Design review of a minibinder against ATPase inhibitor subunit zeta

The starting design is an 87-residue minibinder that lays its first two helices against a largely helical face of ATPase inhibitor subunit zeta from the Rhizobium/Agrobacterium group. All structures and outcomes here are computed, and none has been confirmed by experiment.

Target sequence: MVTLRDRANALETQFAYEQSFLFCAQSRRNRLLGLWVADQLGETDPQSFADALCDWSIAHFSDEELITKVSQEFDRAERPLDLDGLTNRMHTLLGDVMRDMRLA

Starting binder sequence: MERFFRNFLNNLRELVKMHKANKDIKDLKLGIKHWAFLLKKDAKKYDPDNAKFAEELLKEIKEFIREEDVEKSLEKFVEKYYEKVIS

Modelled complex:
């Protein structure tokens, strides 16, 4: 027998799972994106650059904030950035990460 | 209020489950810091007793995140406080 309380608890648990799954997927996506940005900008320590981007994303979790952050890094390096290409890469990487996390 | 803390603990509990499956300590620590940031950001919405409870949770997290076995420490933390919140 499933009470209203039991159904509410199940929905809360599913919601928490989805939130934590999304955050983990976005964090892994941001690490991969950071490695790509580091390569494009010629950073000598790509891993440290990617780690710093992930640390930054603790408090910044919208796509718009990430696009702005990457744009600032390209501007600082005086390198051109294809914004449509960046957006597509962000979506492709997130999809790949989510697929890999579900298969694990 | 109780729901707010329950949601916070539920998110951490699911994070523990994901870590057990994937075993990536960087992901675990980032997740802990993320949920702690959100708890701290929303602390102003609490009355004094709930703000004090939020500070207690944040202080304990800051201490155990430096420990050797962060996964076990987080698991114990969630179990300890979930009983207090769900009662």
């Amino acid at each position: 027998m499933v009470t209203l309380r039991d159904r509410a608890n199940a929905l809360e648990t599913q919601f928490a799972y989805e939130q934590s799954f999304l955050f983990c997927a976005q964090s892994r996506r941001n690490r991969l994106l950071g490695l790509w940005v580091a390569d494009q900008l010629g950073e000598t320590d790509p891993q440290s650059f990617a780690d710093a981007l992930c640390d930054w994303s603790i408090a910044h979790f919208s796509d718009e904030e990430l696009i702005t952050k990457v744009s600032q890094e390209f501007d600082r390096a005086e390198r051109p950035l294809d914004l449509d290409g960046l957006t597509n890469r962000m979506h492709t990487l997130l999809g790949d990460v989510m697929r890999d996390m579900r298969l694990a | 209020m109780e729901r707010f803390f329950r949601n916070f603990l539920n998110n951490l509990r699911e994070l523990v489950k994901m870590h057990k499956a994937n075993k990536d300590i960087k992901d675990l620590k980032l997740g802990i810091k993320h949920w702690a940031f959100l708890l701290k950001k929303d602390a102003k919405k609490y009355d004094p007793d709930n703000a004090k409870f939020a500070e207690e949770l944040l202080k304990e997290i800051k201490e155990f995140i430096r420990e050797e076995d962060v996964e076990k420490s987080l698991e114990k933390f969630v179990e300890k406080y979930y009983e207090k919140v769900i009662s």

On binder helix 1, Arg6 forms a salt bridge with target Glu12, and Asn11 makes a backbone hydrogen bond with target Ser20. Binder Glu14 rests on target Ala16 and Tyr17, and binder Met18 covers target Tyr17, Ser20 and Phe21.

On helix 2, binder Lys26 pairs with target Asp51 while lying near the like charge of Arg31, and binder Asp27 pairs with target Arg28. Binder Leu30, Lys33, His34, Phe37 and Leu38 spread over a hydrophobic patch formed by target Phe23, Cys54, Ile58, Ala59 and Phe61, and binder Trp35 leans on target Gln19. Each trial substitutes binder residues and is compared with the baseline, the best design up to that point.

Trial 1 makes E14Q/G31N, and the predicted effect on affinity is strongly detrimental. In the baseline, Glu14 lies on target Ala16 and Tyr17, while Gly31 only grazes target Phe23. The variant cannot be placed reliably, so its contacts are unknown. Glutamine is close to glutamate in size, which makes crowding at position 31 a plausible cause.

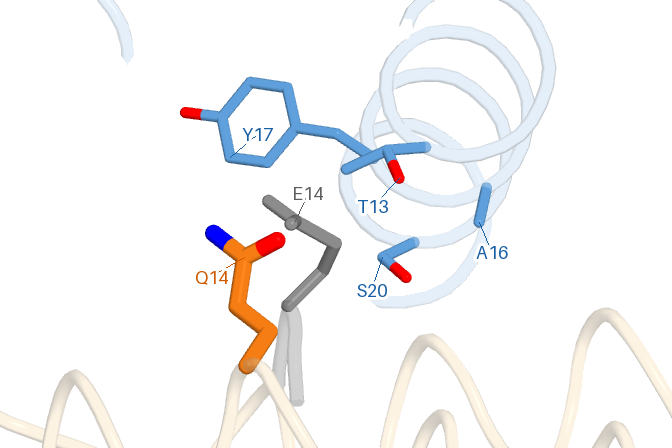
E14Q near target Thr13, Ala16, Tyr17 and Ser20, with the old side chain in gray, the new one in orange and target residues in blue. Here and below, any dashes link polar atoms that lie close in one sampled model; the text goes by what most predictions agree on, which may be fewer bonds.

Trial 2 tries E14D/G31M, and modelled binding drops sharply. The acid at position 14 is now shorter, and a long side chain replaces the glycine facing target Phe23. Again no dependable complex emerges. Keeping the negative charge does not rescue the design, which fits a shortage of room at position 31.

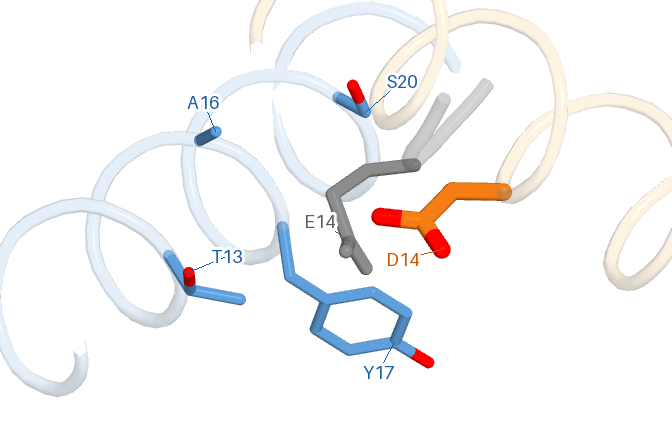
E14D beside target Ala16, Tyr17 and Ser20.

In trial 3, given L30F/G31S, predicted binding falls far below the baseline. Leu30 contacts target Phe23, Cys54 and Ile58, whereas Phe30 exchanges Phe23 for Asp55. Ser31 now presses on target Phe23, and binder Phe37 also reaches target Ile58. A polar hydroxyl may be a poor replacement for leucine against the Phe23 ring, although either substitution could be responsible.

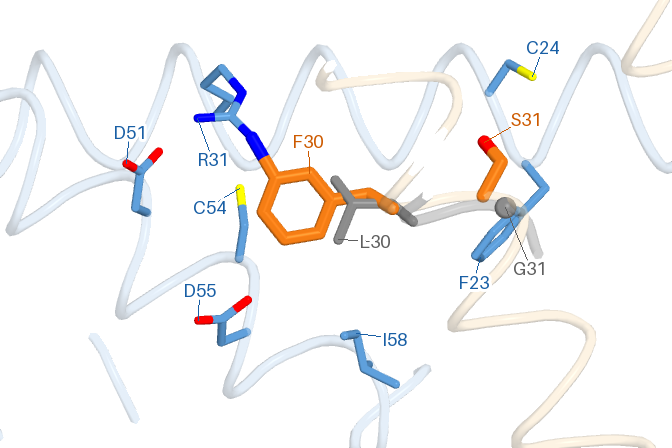
L30F/G31S among target Phe23, Cys54, Asp55 and Ile58.

Trial 4 introduces E14M/L15E, with a severely detrimental effect on expected affinity. Leu15 originally sits at the edge of contact with target Ser20 and Cys24, and the variant has no trustworthy placement. A charge in that partly enclosed space could be costly, since glutamate needs water or a polar partner.

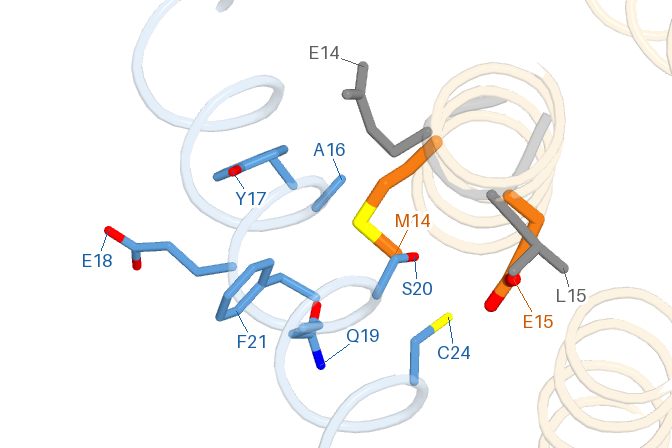
E14M/L15E, overlaid on the earlier design's pose, near target Ala16, Tyr17, Ser20 and Cys24.

Trial 5 tests M18R/L30G, and computed binding drops steeply. No clear binding mode remains. Met18 and Leu30 normally anchor their helices near target Phe21 and Phe23, respectively. Making one charged and stripping the other of its side chain probably weakens both anchors, and glycine may also loosen helix 2.

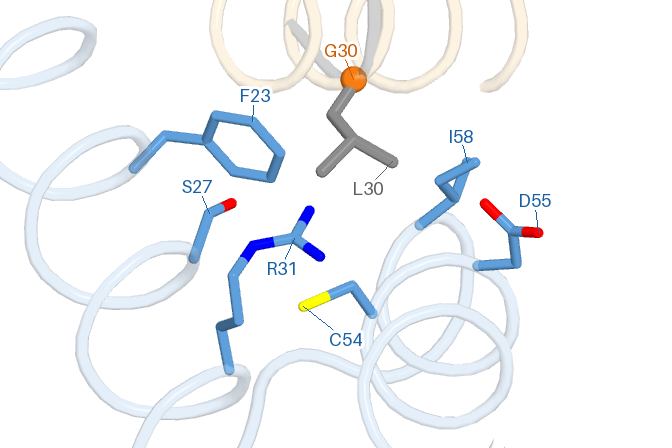
L30G, overlaid on the earlier design's pose, facing target Phe23, Cys54 and Ile58.

With N11D/K33M in trial 6, binding is predicted to be much weaker. The baseline has Asn11 bonded to target Ser20 and Lys33 lying along target Ile58, but the variant's position is uncertain. Methionine could in principle mimic the lysine's nonpolar stem, so suspicion leans toward the new charge at position 11.

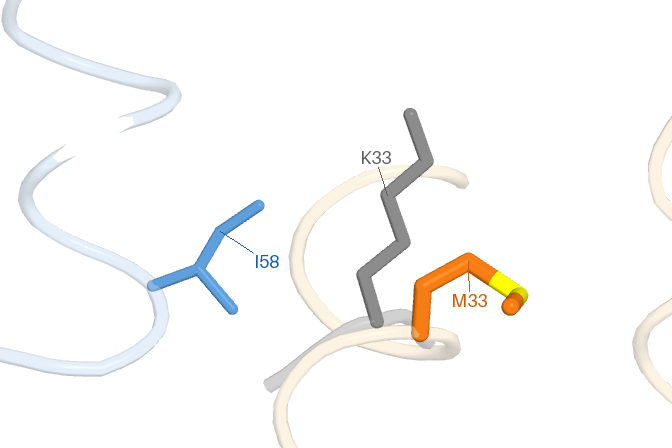
K33M, overlaid on the earlier design's pose, next to target Ile58.

Trial 7 makes R3L/L15R, and the modelled effect on affinity is highly detrimental. Arg3 only brushes target Glu12, as Leu15 does target Ser20 and Cys24, and the variant settles into no reliable arrangement. Such light contacts do not explain the loss, though both a positive and a negative charge at position 15 have now accompanied one.

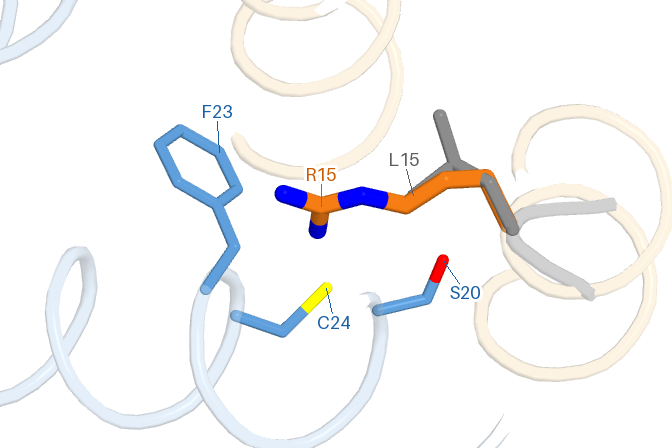
L15R, overlaid on the earlier design's pose, near target Ser20, Phe23 and Cys24.

Trial 8 tries L15W/L30F, and predicted binding drops heavily. Trp15 makes fuller contact than leucine, covering target Ser20, Phe23 and Cys24, while Phe30 keeps the partners of Leu30 and adds target Ser27. However, binder His34 loses its hydrogen bond to the backbone of target Ile58, and binder Trp35 leaves target Gln19. The added bulk may push neighbouring parts of the interface out of position.

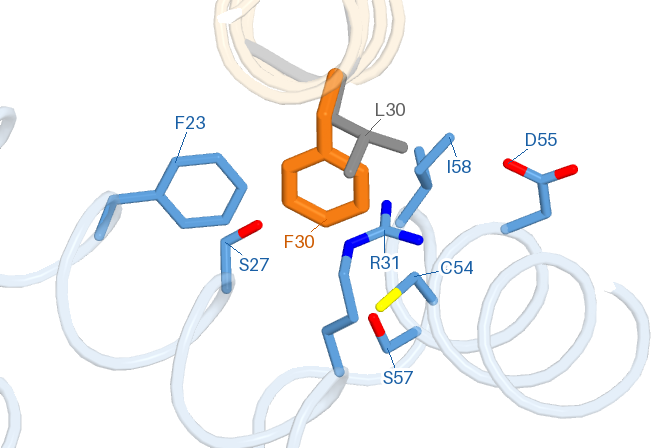
L30F against target Phe23, Ser27, Cys54 and Ile58.

In trial 9, given R3T/N11S, computed binding stays about level, and the baseline is kept. Thr3 gives up the marginal contact with target Glu12, while Ser11 preserves the backbone hydrogen bond with target Ser20. This suggests that Arg3 is dispensable and that position 11 accepts another small, neutral, polar residue.

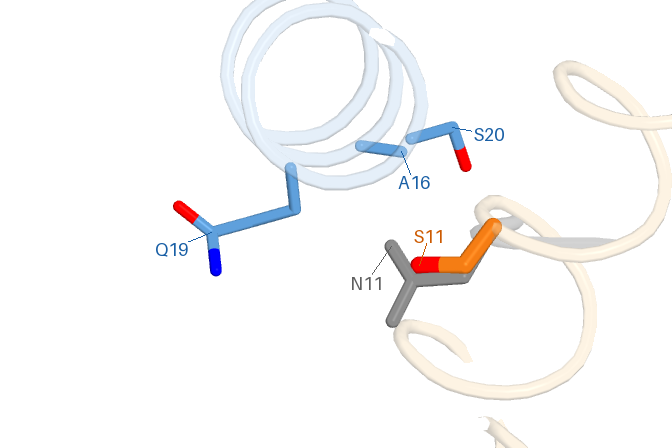
N11S beside target Ala16, Gln19 and Ser20.

Trial 10 introduces L30W/F37W, with little effect on affinity expected, and neither substitution is retained. Trp30 leaves target Phe23, keeps Cys54 and Ile58, reaches Arg31 and Asp51, and hydrogen bonds to Asp55. Trp37 stays on target Ala59 and Phe61. Binder Asn22 gains a hydrogen bond to target Arg28 and binder Asp24 a salt bridge to target Arg31, but binder Leu38 loses target Phe61. New polar contacts seem to offset lost hydrophobic ones, so size alone does not rule out a residue at position 30.

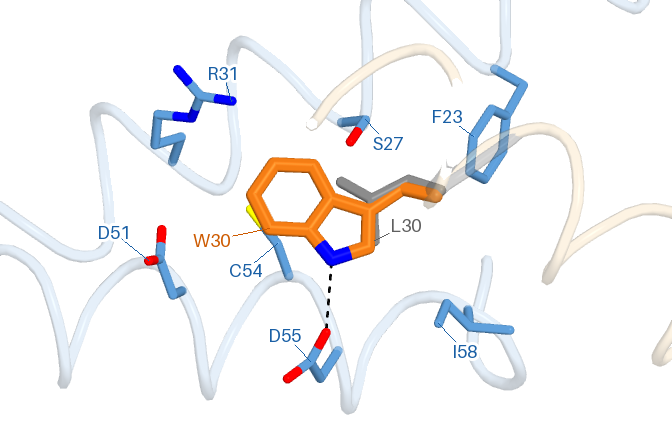
L30W among target Arg31, Asp51, Cys54, Asp55 and Ile58.

Trial 11 tests R6Q/N11D, and modelled binding drops markedly, leaving no credible docked structure. Glutamine cannot reproduce the salt bridge from Arg6 to target Glu12, and Asp11 puts an acid where asparagine meets target Ser20. Both make helix 1 more negative near Glu12, which may be unfavorable.

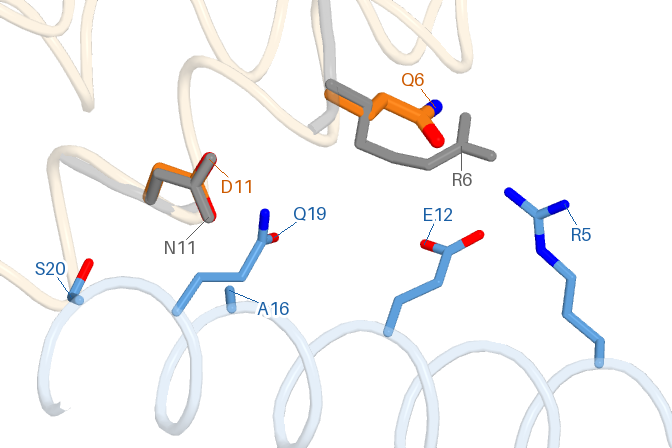
R6Q/N11D, overlaid on the earlier design's pose, near target Glu12, Ala16, Gln19 and Ser20.

With M18L/A21R in trial 12, predicted binding rises, and the variant becomes the baseline. Where Met18 covers target Tyr17, Ser20 and Phe21, Leu18 sits on Phe21 and Cys24. Ala21 has no stable partner, but Arg21 is long enough to hydrogen bond to target Tyr17. The pair keeps a hydrophobic anchor and adds a polar contact at the rim, and either could supply the gain.

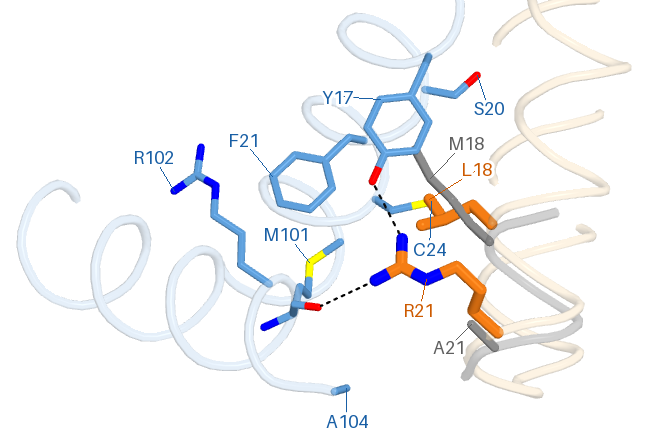
M18L/A21R with target Tyr17, Phe21, Cys24, Arg102 and Ala104.

Trial 13 makes R6Q/L15F, and the computed effect on affinity is strongly detrimental. Gln6 loses the salt bridge to target Glu12, although binder Arg3 takes it up. Phe15 sits more firmly than leucine on target Ser20 and Cys24, and binder Lys26 comes against target Arg31. Binder Trp35 loses target Gln19, as in trial 8, hinting that a ring at position 15 disturbs its neighbours. The loss of Arg6 may matter as well.

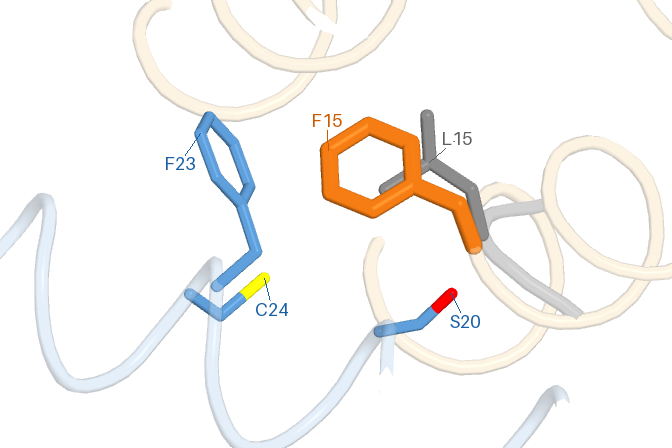
L15F beside target Ser20, Phe23 and Cys24.

Trial 14 tries L9I/W35F; modelled binding rises, and both substitutions carry forward. Position 9 has no persistent target contact with either residue. Phe35 rests on target Ser20, where Trp35 used Gln19. Binder Asn11 gains contact with target Ala16, while binder Arg13 loses a hydrogen bond to target Thr13. The smaller ring may let the helices seat better, though Ile9 could act within the binder.

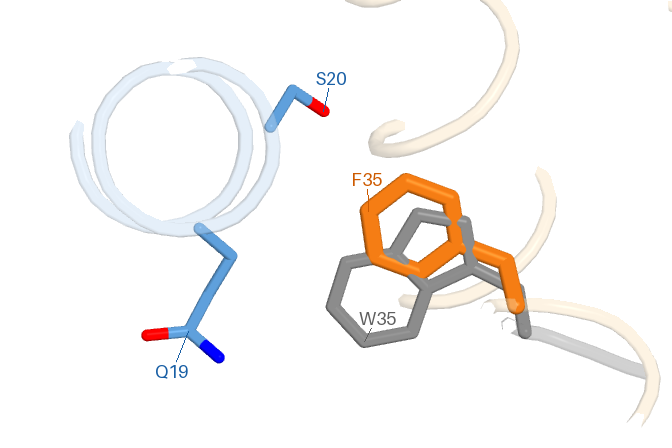
W35F next to target Gln19 and Ser20.

In trial 15, given N10R/E14A, expected binding rises, making this the new baseline. Asn10 only skims target Glu12 and Ala16. Arg10 lies along target Glu12, Thr13 and Ala16, forms a salt bridge with Glu12, and hydrogen bonds to Asn9 and Thr13. Ala14 keeps target Tyr17 but releases Ala16. Binder Asn11 adds hydrogen bonds to target Gln19 and the Ala16 backbone, and binder Leu18 gains target Tyr17. The arginine network is a likely contributor, and the small, helix-favoring alanine may give it room.

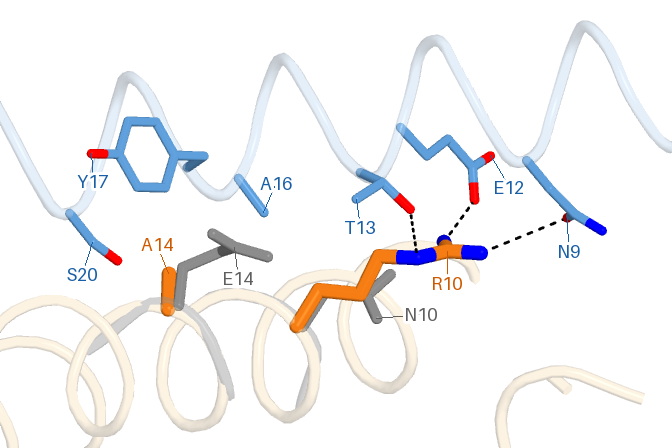
N10R/E14A along target Asn9, Glu12, Thr13, Ala16 and Tyr17.

Trial 16 introduces L30V/K33V, with a severely detrimental effect on predicted affinity. Leu30 and Lys33 both lie against target Ile58 in the baseline, and the variant cannot be positioned with confidence. Valine is shorter and less suited to a helix, so it may fail to reach the hydrophobic patch while also destabilizing helix 2.

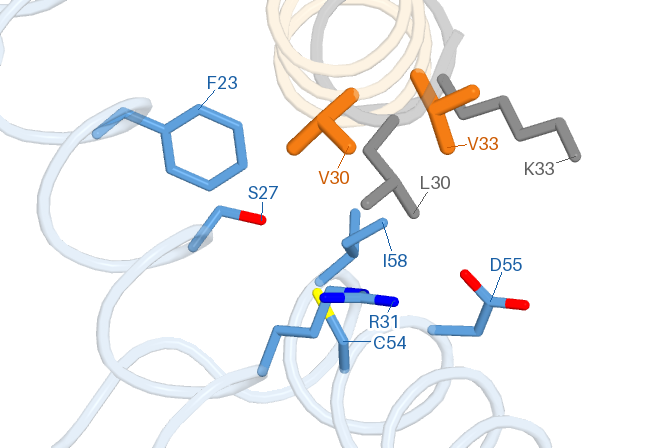
L30V/K33V facing target Phe23, Cys54 and Ile58.

The best design overall comes from trial 15 and carries L9I/N10R/E14A/M18L/A21R/W35F. It is predicted to bind far better than the starting design, and its interface is modelled with confidence.

Final binder sequence: MERFFRNFIRNLRALVKLHKRNKDIKDLKLGIKHFAFLLKKDAKKYDPDNAKFAEELLKEIKEFIREEDVEKSLEKFVEKYYEKVIS

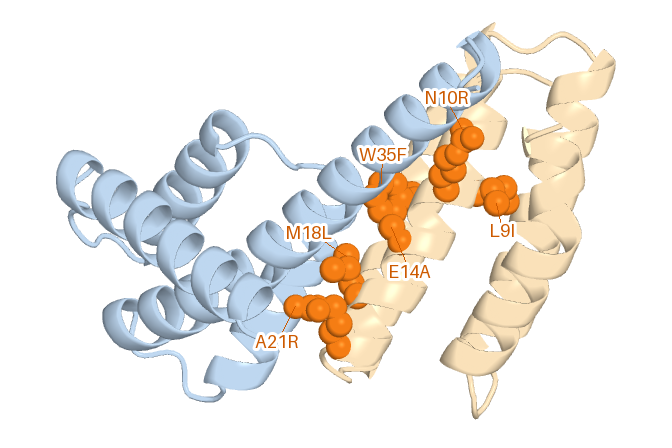
The whole final complex, with the target in pale blue, the binder in pale orange and side chains that differ from the start as orange spheres.

On helix 1, the predictions favor arginines at binder positions 6 and 10 facing target Glu12, and a small, neutral, polar residue at 11 near target Gln19 and Ser20. Alanine suffices at 14, and leucine at 18 suits target Tyr17 and Phe21. Arginine at 21 serves the rim, reaching the backbone of target Arg102 and Ala104 in the final complex.

On helix 2, they favor keeping the salt bridges from binder Lys26 and Asp27 to target Asp51 and Arg28. Position 30 suits a substantial hydrophobic residue, with leucine sufficient and tryptophan tolerated alongside Trp37. Binder Lys33, His34, Phe37 and Leu38 complete the cover around target Ile58 and Phe61, and phenylalanine at 35 fits against target Gln19 and Ser20.

The predictions argue against replacing binder Gly31, placing a charge or an aromatic ring at 15, putting aspartate at 11, removing Arg6, or shortening the side chain at 30. Every substitution was made as part of a pair, so each preference at a single position remains an inference.